Student: Our nanobody covers a stretch of strands on Replication factor A protein 3, along with nearby loops and part of a helix.

The target is: MEPISTPRVSGRYIESYINKNVMIVGKVIQVRGTEALIDADGQISINLTAQEHLTPGNACQIIGKVNTDLSIKVLTSKDLGDNVDYNVVQSVVDATQQYREMFVFDN

The starting nanobody is: QVQLQESGGGLVQAGGSLRLSCTTSGFVDSIADVSWFRQAPGEEREFVGRIWRDIGATRYADSVKGRFTISRDNAKNTFYLQMNSLKTEDTAVYYCAAKIWGEPDEYWGQGTQVTVSS

Predicted structure:
């Protein structure tokens, strides 16, 4: 099986993943044309396609590639509704990053 | 139809401060955000920070967090990059760029040189 996970990230980790695919969960702040702004431990721009259905105020899960300006080009998205605890989301991300650091030797 | 002009670059000693300005003109009401980038000789262009015009939120690269601050003055159509505690590795040409509502590409300024001497 090819690499089986897309690393979970948030604003504090995203700079380490430039040019890589990531998974990020955040609150949709603003949707404007082909771009959205989410809050996921900091503000992050998402470059949308015509197929994305993001709702301001809801949480979303974004899978996409991190650009050099730290925006994310979307591959898929999922609406997670309005009952998401972002402190728990960040705790999961932090735990995942600590686990990956234990087993990842490349930067 | 947006034009950007950086100014305020120059020579400064390490530990010093410098404020860059990005003056915008043209259809400035359509600007969604302004970003700062820098490029040292022989290096790829590096993201420095961004301010979202409507909400005033900011984001910074880890290398400049705590030292650089982006702000704006809507009356002057100008965005600022306040650079404190400068290091020699901050030496670069600094660019501002604006993204416009509904457009895929951004508009760029010509750049301003910042040189930090030890």
């Amino acid at each position: 099986m090819e690499p089986i996970s897309t690393p979970r990230v948030s604003g504090r980790y995203i700079e380490s993943y430039i040019n890589k695919n990531v998974m990020i969960v955040g609150k949709v702040i603003q949707v404007r044309g082909t771009e959205a702004l989410i809050d996921a431990d900091g503000q992050i721009s998402i470059n949308l396609t015509a197929q994305e259905h993001l709702t301001p105020g809801n949480a979303c899960q974004i899978i996409g590639k991190v650009n050099t300006d730290l925006s994310i080009k979307v591959l898929t998205s999922k609406d997670l509704g309005d009952n998401v605890d972002y402190n728990v989301v960040q705790s999961v991300v932090d735990a995942t990053q600590q686990y990956r650091e234990m087993f990842v030797f490349d930067n | 139809q947006v034009q950007l002009q950086e100014s305020g670059g120059g020579l400064v000693q390490a530990g010093g401060s410098l404020r860059l300005s990005c003056t915008t003109s043209g259809f400035v009401d359509s600007i969604a955000d302004v970003s700062w980038f820098r490029q040292a000789p022989g290096e790829e262009r590096e993201f420095v920070g961004r301010i979202w015009r409507d909400i005033g939120a900011t984001r910074y690269a880890d290398s400049v967090k705590g030292r650089f601050t982006i702000s704006r003055d809507n009356a002057k159509n100008t965005f600022y990059l306040q650079m404190n505690s400068l290091k020699t590795e901050d030496t670069a040409v600094y660019y501002c760029a604006a993204k416009i509502w509904g457009e895929p590409d951004e508009y760029w300024g010509q750049g301003t040189q910042v040189t930090v001497s030890s």

How should I read its mutants?

Tutor: Every structure and binding effect here comes from computation, not experiment. Each mutant is built on and compared with the template, meaning the best design so far. Numbering runs sequentially along each chain rather than by an antibody scheme, and mutations are always in the binder.

Student: The starting design has no reliable pose, so I can't tell what K99 in CDR3 touches. If we make K99R, do we lose predicted affinity?

Tutor: Yes, predicted affinity falls. Arginine keeps the positive charge on a broader tip, but the mutant's pose is also uncertain, so no contact explains the loss.

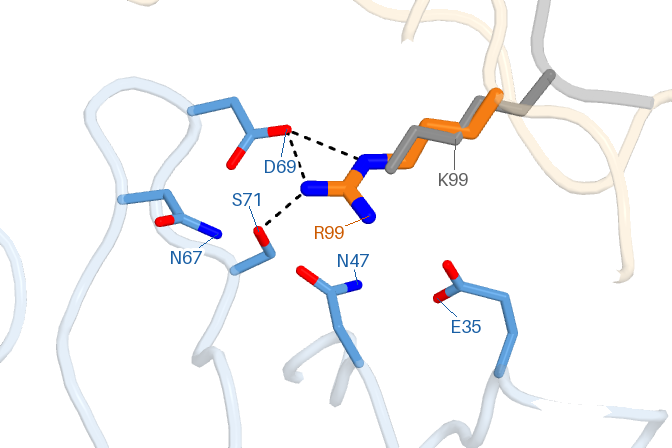
K99R near target E35, N47 and D69, with the old side chain gray, the new one orange and target residues blue. Only one of the repeated predictions is pictured each time, with dashes for its possible hydrogen bonds; the discussion ignores those that don't recur across predictions.

Student: V28T+D33Q+D54E changes CDR1 at 28 and 33 and CDR2 at 54, all with unknown partners. Does it hurt or help modelled binding?

Tutor: It hurts, in the model. It adds a hydroxyl, removes a charge and lengthens an acid, but no clear pose emerges, and the effects can't be separated.

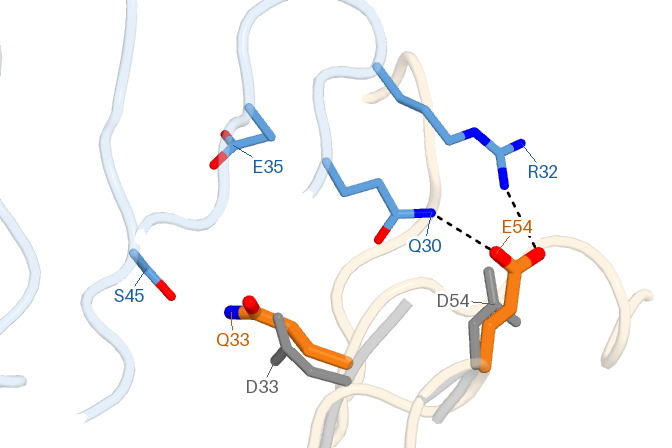
D33Q and D54E with target Q30, R32, E35 and S45.

Student: R50 in CDR2 has no assignable contacts either. I'm curious whether R50N is predicted to hold the target more firmly than the template does.

Tutor: No, less firmly, by prediction. Asparagine gives up both reach and positive charge, though these uncertain structures can't show which matters.

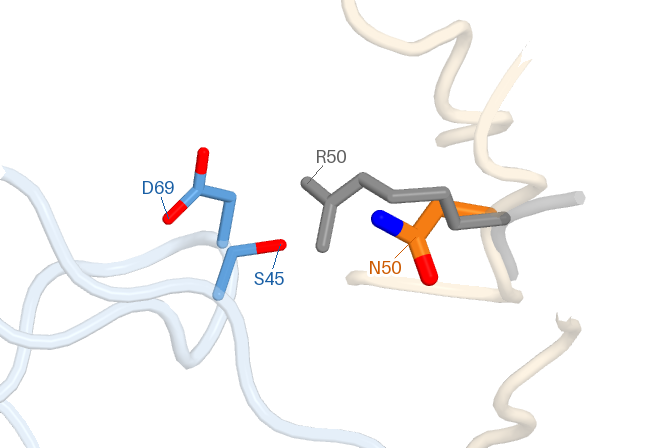
R50N with target S45 and D69.

Student: If we make D29F in CDR1, where the aspartate's partners are unknown, do we lose computed affinity?

Tutor: Yes, computed affinity drops. Trading a small acid for an aromatic ring leaves the docking unresolved, and the cause with it.

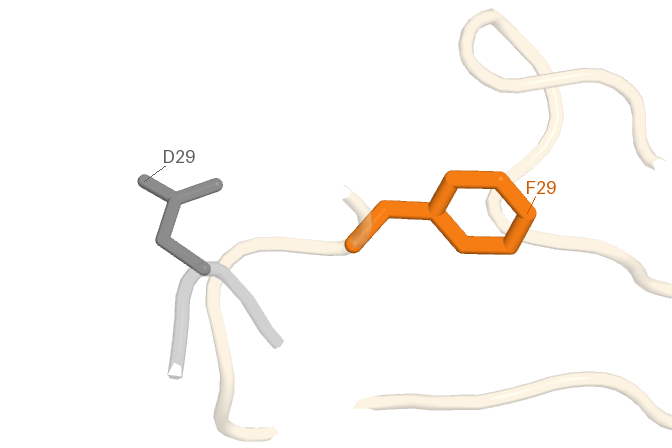
D29F, with the old binder laid onto the new pose and no target residue near enough to draw.

Student: Back at K99, still unplaced, say whether K99H hurts or helps predicted binding.

Tutor: It is predicted to hurt. Histidine is shorter and mostly neutral, while arginine keeps the charge and also loses, so lysine's particular shape may matter. There is no dependable pose to confirm that.

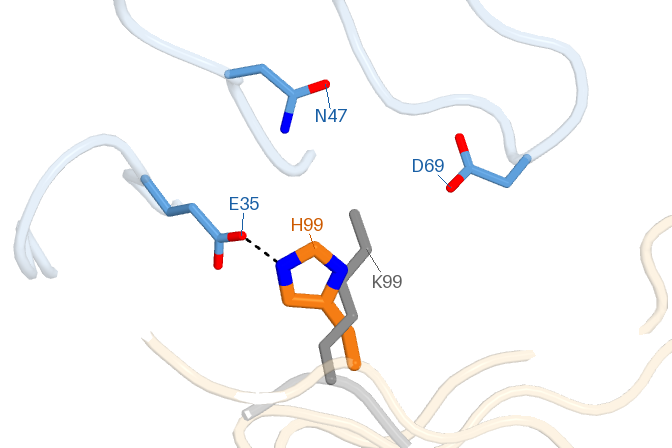
K99H with target E35, N47 and D69.

Student: D33T+K99R+W101Y alters CDR1 and CDR3, again with no contacts to go on. Should we expect a firmer hold than the template's?

Tutor: No, expect a looser one. The mutant can't be placed reliably. K99R is unfavorable alone, but the other mutations may contribute too.

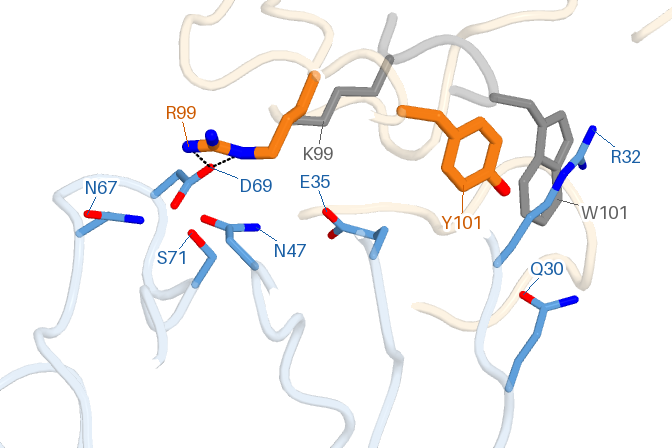
K99R and W101Y with target Q30, R32, E35 and D69.

Student: What about R59Y in CDR2, whose arginine has no established partner? Do we lose modelled affinity?

Tutor: Yes, modelled affinity falls. A flexible cation becomes a neutral ring, and the pose stays too doubtful to give a reason.

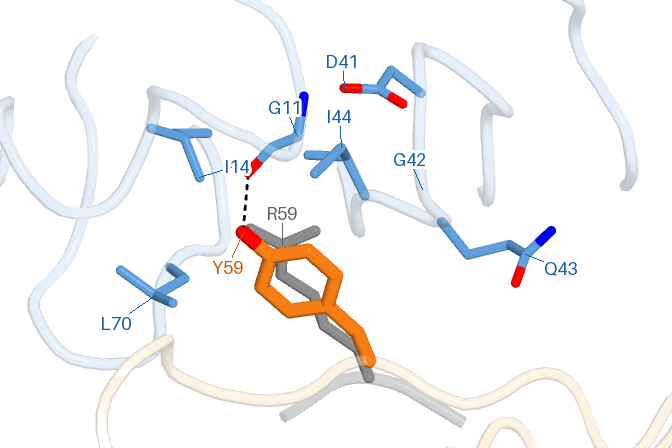
R59Y with target G11, I14, I44 and L70.

Student: G102 in CDR3 has no side chain and no known contact. Does G102Y hurt or help computed binding?

Tutor: It helps computed binding, and G102Y joins the template. There is now a credible pose, with binder Y102 lying against target G33. A target glycine leaves backbone exposed, which may offer the ring a flat resting place. Replacing the binder's glycine may also stiffen CDR3.

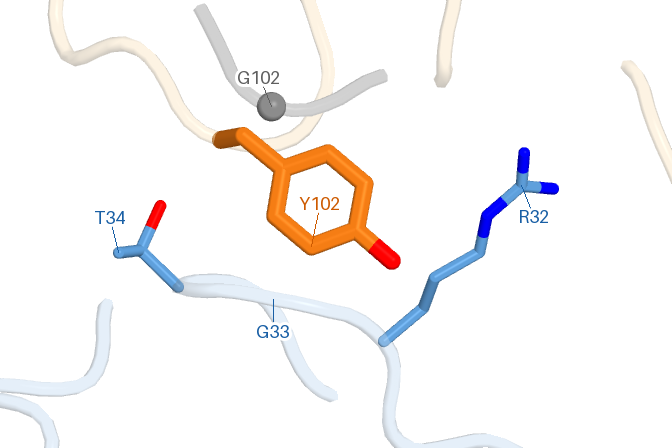
G102Y with target R32, G33 and T34.

Student: In this template, binder R50 forms a salt bridge with target D69 and hydrogen bonds to its backbone. W52 in CDR2 rests on target L37, Q43 and S45, hydrogen bonding to S45, and binder Y102 covers target G33. Is R50Q+W52T+Y102L predicted to bind more firmly?

Tutor: No, far less firmly, and the predicted pose becomes unreliable. Losing a charge and two aromatic side chains probably strips away much of the interface, though this mutant can't apportion blame.

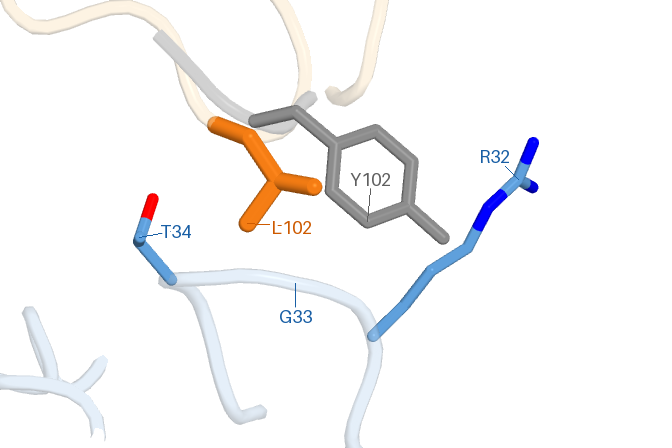
Y102L with target R32, G33 and T34, the mutant laid onto the earlier design's pose.

Student: Binder K99 now lies against target E35 and forms a salt bridge with it. If we make K99R here, do we lose predicted affinity?

Tutor: Yes, predicted affinity falls steeply, and no trustworthy pose remains. Arginine could pair with glutamate in principle, yet it loses on both templates. Perhaps its wide guanidinium group fits poorly where lysine sits.

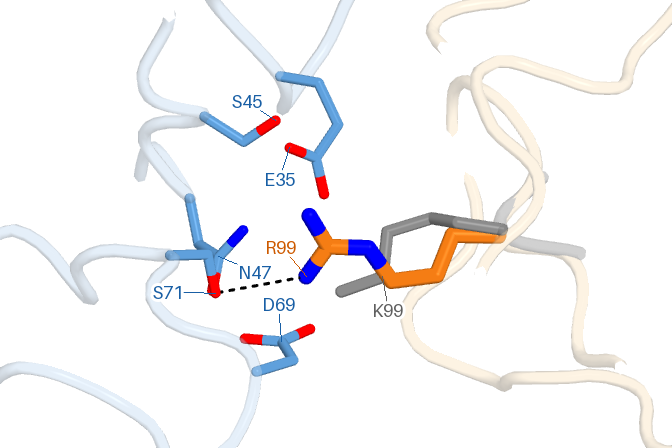
K99R with target E35, S45, N47 and D69.

Student: I55 in CDR2 leans on target L37. Say whether I55V hurts or helps modelled binding.

Tutor: It helps in the model, so I55V is carried forward. Valine only grazes target Q30 and L37. Elsewhere, binder R59 gains contact with target I44, while binder D54 loses its salt bridge to target R32. The smaller side chain may let the loop settle differently, but that mixed exchange doesn't clearly explain the gain.

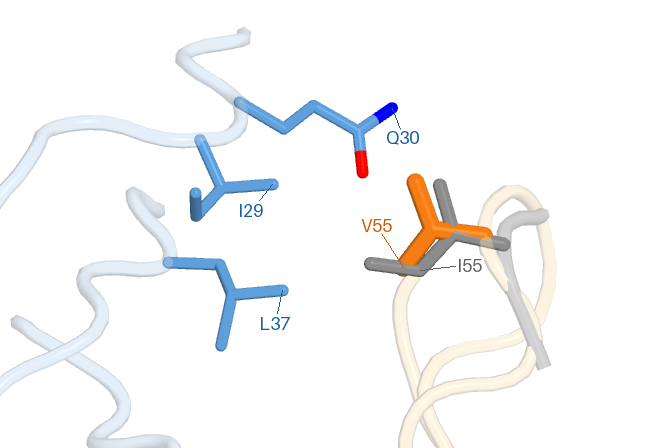
I55V with target I29, Q30 and L37.

Student: Binder W52 still spans target L37, Q43 and S45. I wonder whether W52I leaves the target more firmly bound in the prediction.

Tutor: No, the predicted hold is much weaker, with no settled pose. Being hydrophobic seems insufficient: isoleucine has neither the indole's broad face nor its NH for bonding to target S45.

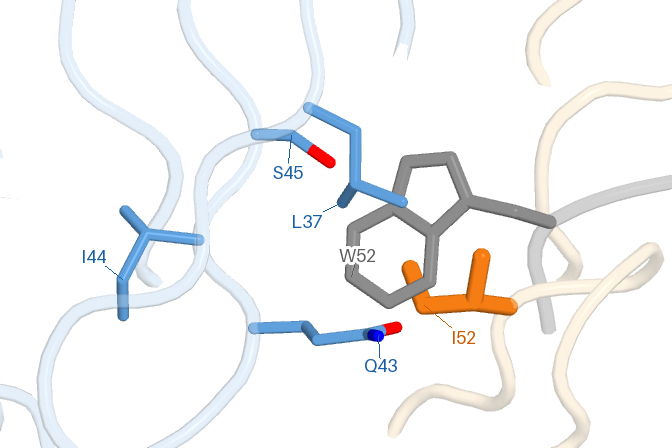
W52I with target L37, Q43, I44 and S45.

Student: If we make R50N now, replacing the arginine that grips target D69 by side chain and backbone, do we lose computed affinity?

Tutor: Yes, computed affinity drops sharply, and the docking turns uncertain. A short, neutral amide can't form that salt bridge and probably can't reach the backbone. This agrees with its loss on the starting design.

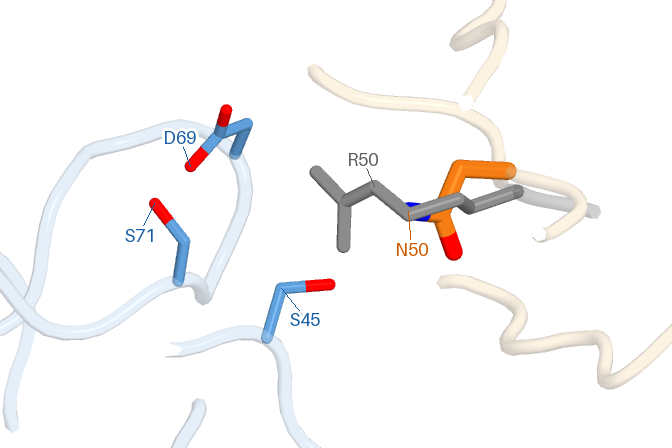
R50N with target S45, D69 and S71.

Student: W52N puts a polar group where tryptophan covers target L37 and Q43 and bonds to S45. Does that hurt or help predicted binding?

Tutor: It hurts predicted binding greatly. Binder N52 hydrogen bonds to target Q30 instead. Binder D54 regains its salt bridge to target R32, and binder V55 and R59 meet target L37 and L70, respectively. Those gains don't compensate. Together with W52I, this suggests the large ring itself matters.

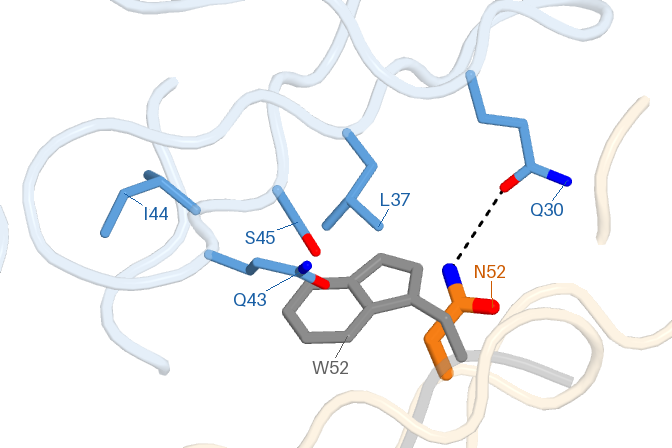
W52N with target Q30, L37, Q43 and S45.

Student: W101 in CDR3 lies across target Q30, R32 and E35. Would W101K be expected to hold on more firmly?

Tutor: No, far less firmly by computation, and without a definite pose. Lysine might seem suited to target E35, but target R32 could repel it. Long polar side chains also have carbon stems, which a broad ring probably covers better.

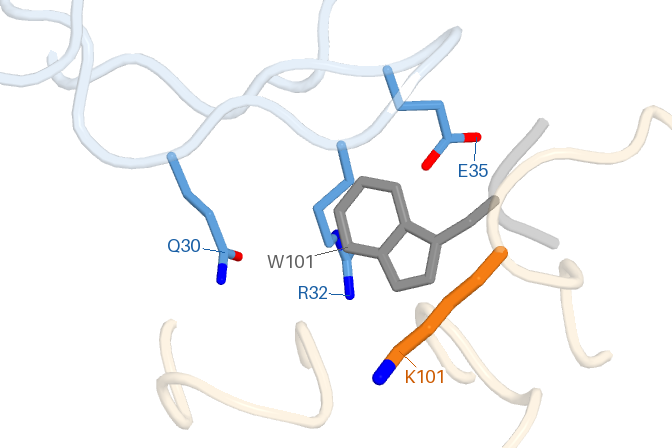
W101K with target Q30, R32 and E35.

Student: Binder K99 touches target E35, binder I100 has no consistent partner, and binder W101 covers that same patch. With K99S+I100T+W101Y, do we lose modelled affinity?

Tutor: Yes, modelled affinity falls a long way, and the placement becomes doubtful. Shrinking two residues that touch target E35 is a plausible cause, but no mutation is isolated here.

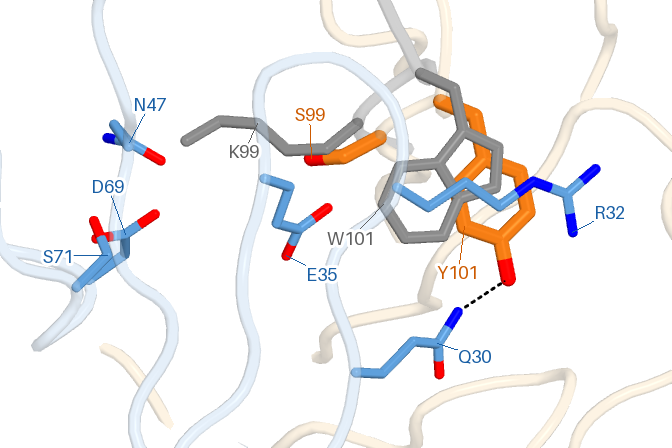
K99S and W101Y with target Q30, R32, E35 and N47.

Student: Binder D33 sits near target E35, and E106 in CDR3 near target D69, both acid beside acid. Binder I100 still lacks a steady contact. Does D33Y+I100T+E106D hurt or help computed binding?

Tutor: It helps computed binding greatly, and all three enter the template. Binder Y33 hydrogen bonds to target E35 and rests on target S45. Binder T100 just brushes target E35, and binder D106 has no lasting contact. Binder W52 now also reaches target E35, and binder W101 gains backbone hydrogen bonding with target T34, although binder R59 leaves target I44.

Tyrosine replaces a repelling charge with a donor, and the shorter acid at 106 may draw back from target D69. Relief of repulsion is thus a likely reason, but the credit belongs to the set.

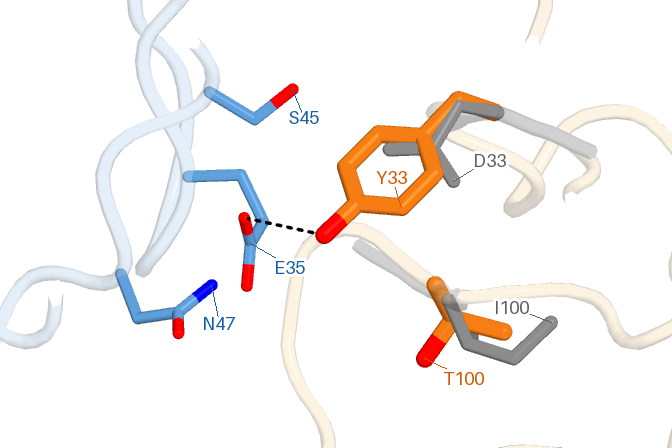
D33Y and I100T with target E35, S45 and N47.

Student: Binder D54 hydrogen bonds to target Q30. I'm curious whether D54E gives a firmer predicted hold.

Tutor: No, it is predicted to be about as firm, so the template keeps D54. Glutamate retains that bond and adds a salt bridge to target R32. Binder R59 regains target I44, while binder W52 loses target E35. These shifts may cancel, or the bridge may be worth little in competition with water.

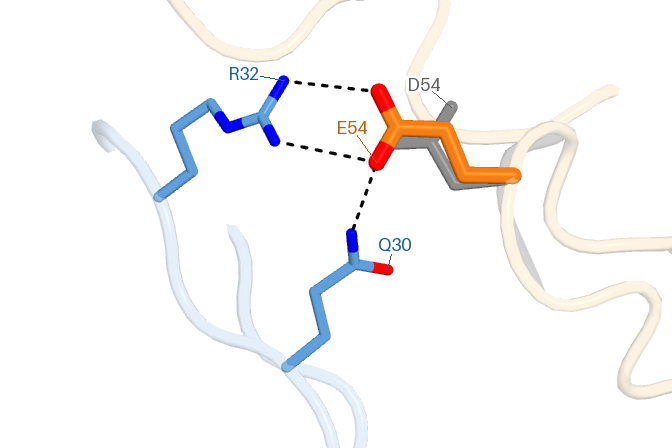
D54E with target Q30 and R32.

Student: Binder V55 only skims target Q30 and L37. If we make V55E, do we lose predicted affinity?

Tutor: Yes, predicted affinity falls, even though glutamate lies against target I29 and L37. Putting a charge beside those nonpolar residues probably costs more in lost hydration than the contact returns.

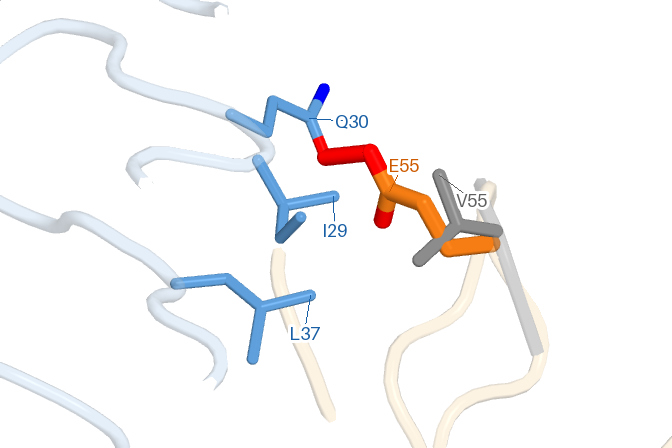
V55E with target I29, Q30 and L37.

Student: Which design comes out best overall?

Tutor: The one carrying D33Y+I55V+I100T+G102Y+E106D. It has a confidently modelled interface and is predicted to bind far better than the start.

Its sequence is: QVQLQESGGGLVQAGGSLRLSCTTSGFVDSIAYVSWFRQAPGEEREFVGRIWRDVGATRYADSVKGRFTISRDNAKNTFYLQMNSLKTEDTAVYYCAAKTWYEPDDYWGQGTQVTVSS

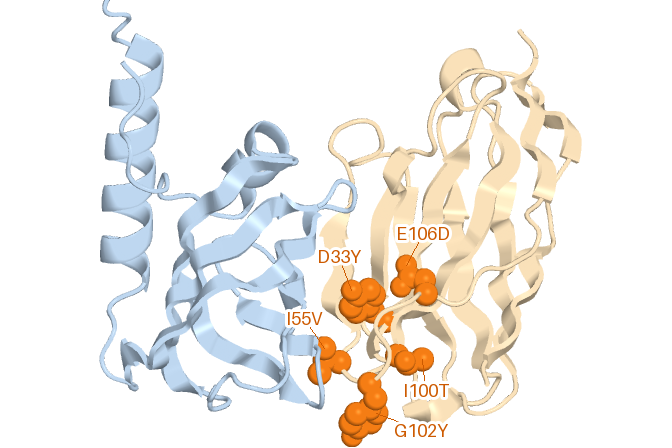
The whole final complex, with the target pale blue, the binder pale orange and side chains that differ from the start as orange spheres.

Student: So what does this target want from a binder?

Tutor: The predictions favor aromatic rings spread over the strands and the adjoining loop. That means tryptophan at binder 52 over target E35, A36, L37 and S45, tryptophan at 101 over target Q30, R32 and E35, and tyrosine at 102 against target R32 and G33.

They also favor particular partners for the target's acids: arginine at binder 50 for target D69, and lysine at 99 for target E35. Tyrosine at 33 bonds to target E35 too, though its support comes only in combination with T100 and D106. At binder 55, small nonpolar valine does better than isoleucine or glutamate, while 54 accepts either acid. Binder R59, which ends up against target G11, is preferred to tyrosine on the starting design. Framework F37 and F47 cover target D69, and framework D62 meets target E15, but no mutant tests them.

The predictions argue against shrinking either tryptophan, shortening binder R50, or treating arginine as a substitute for binder K99. They also suggest keeping binder acids away from target E35 and D69, and away from the nonpolar patch at target I29 and L37.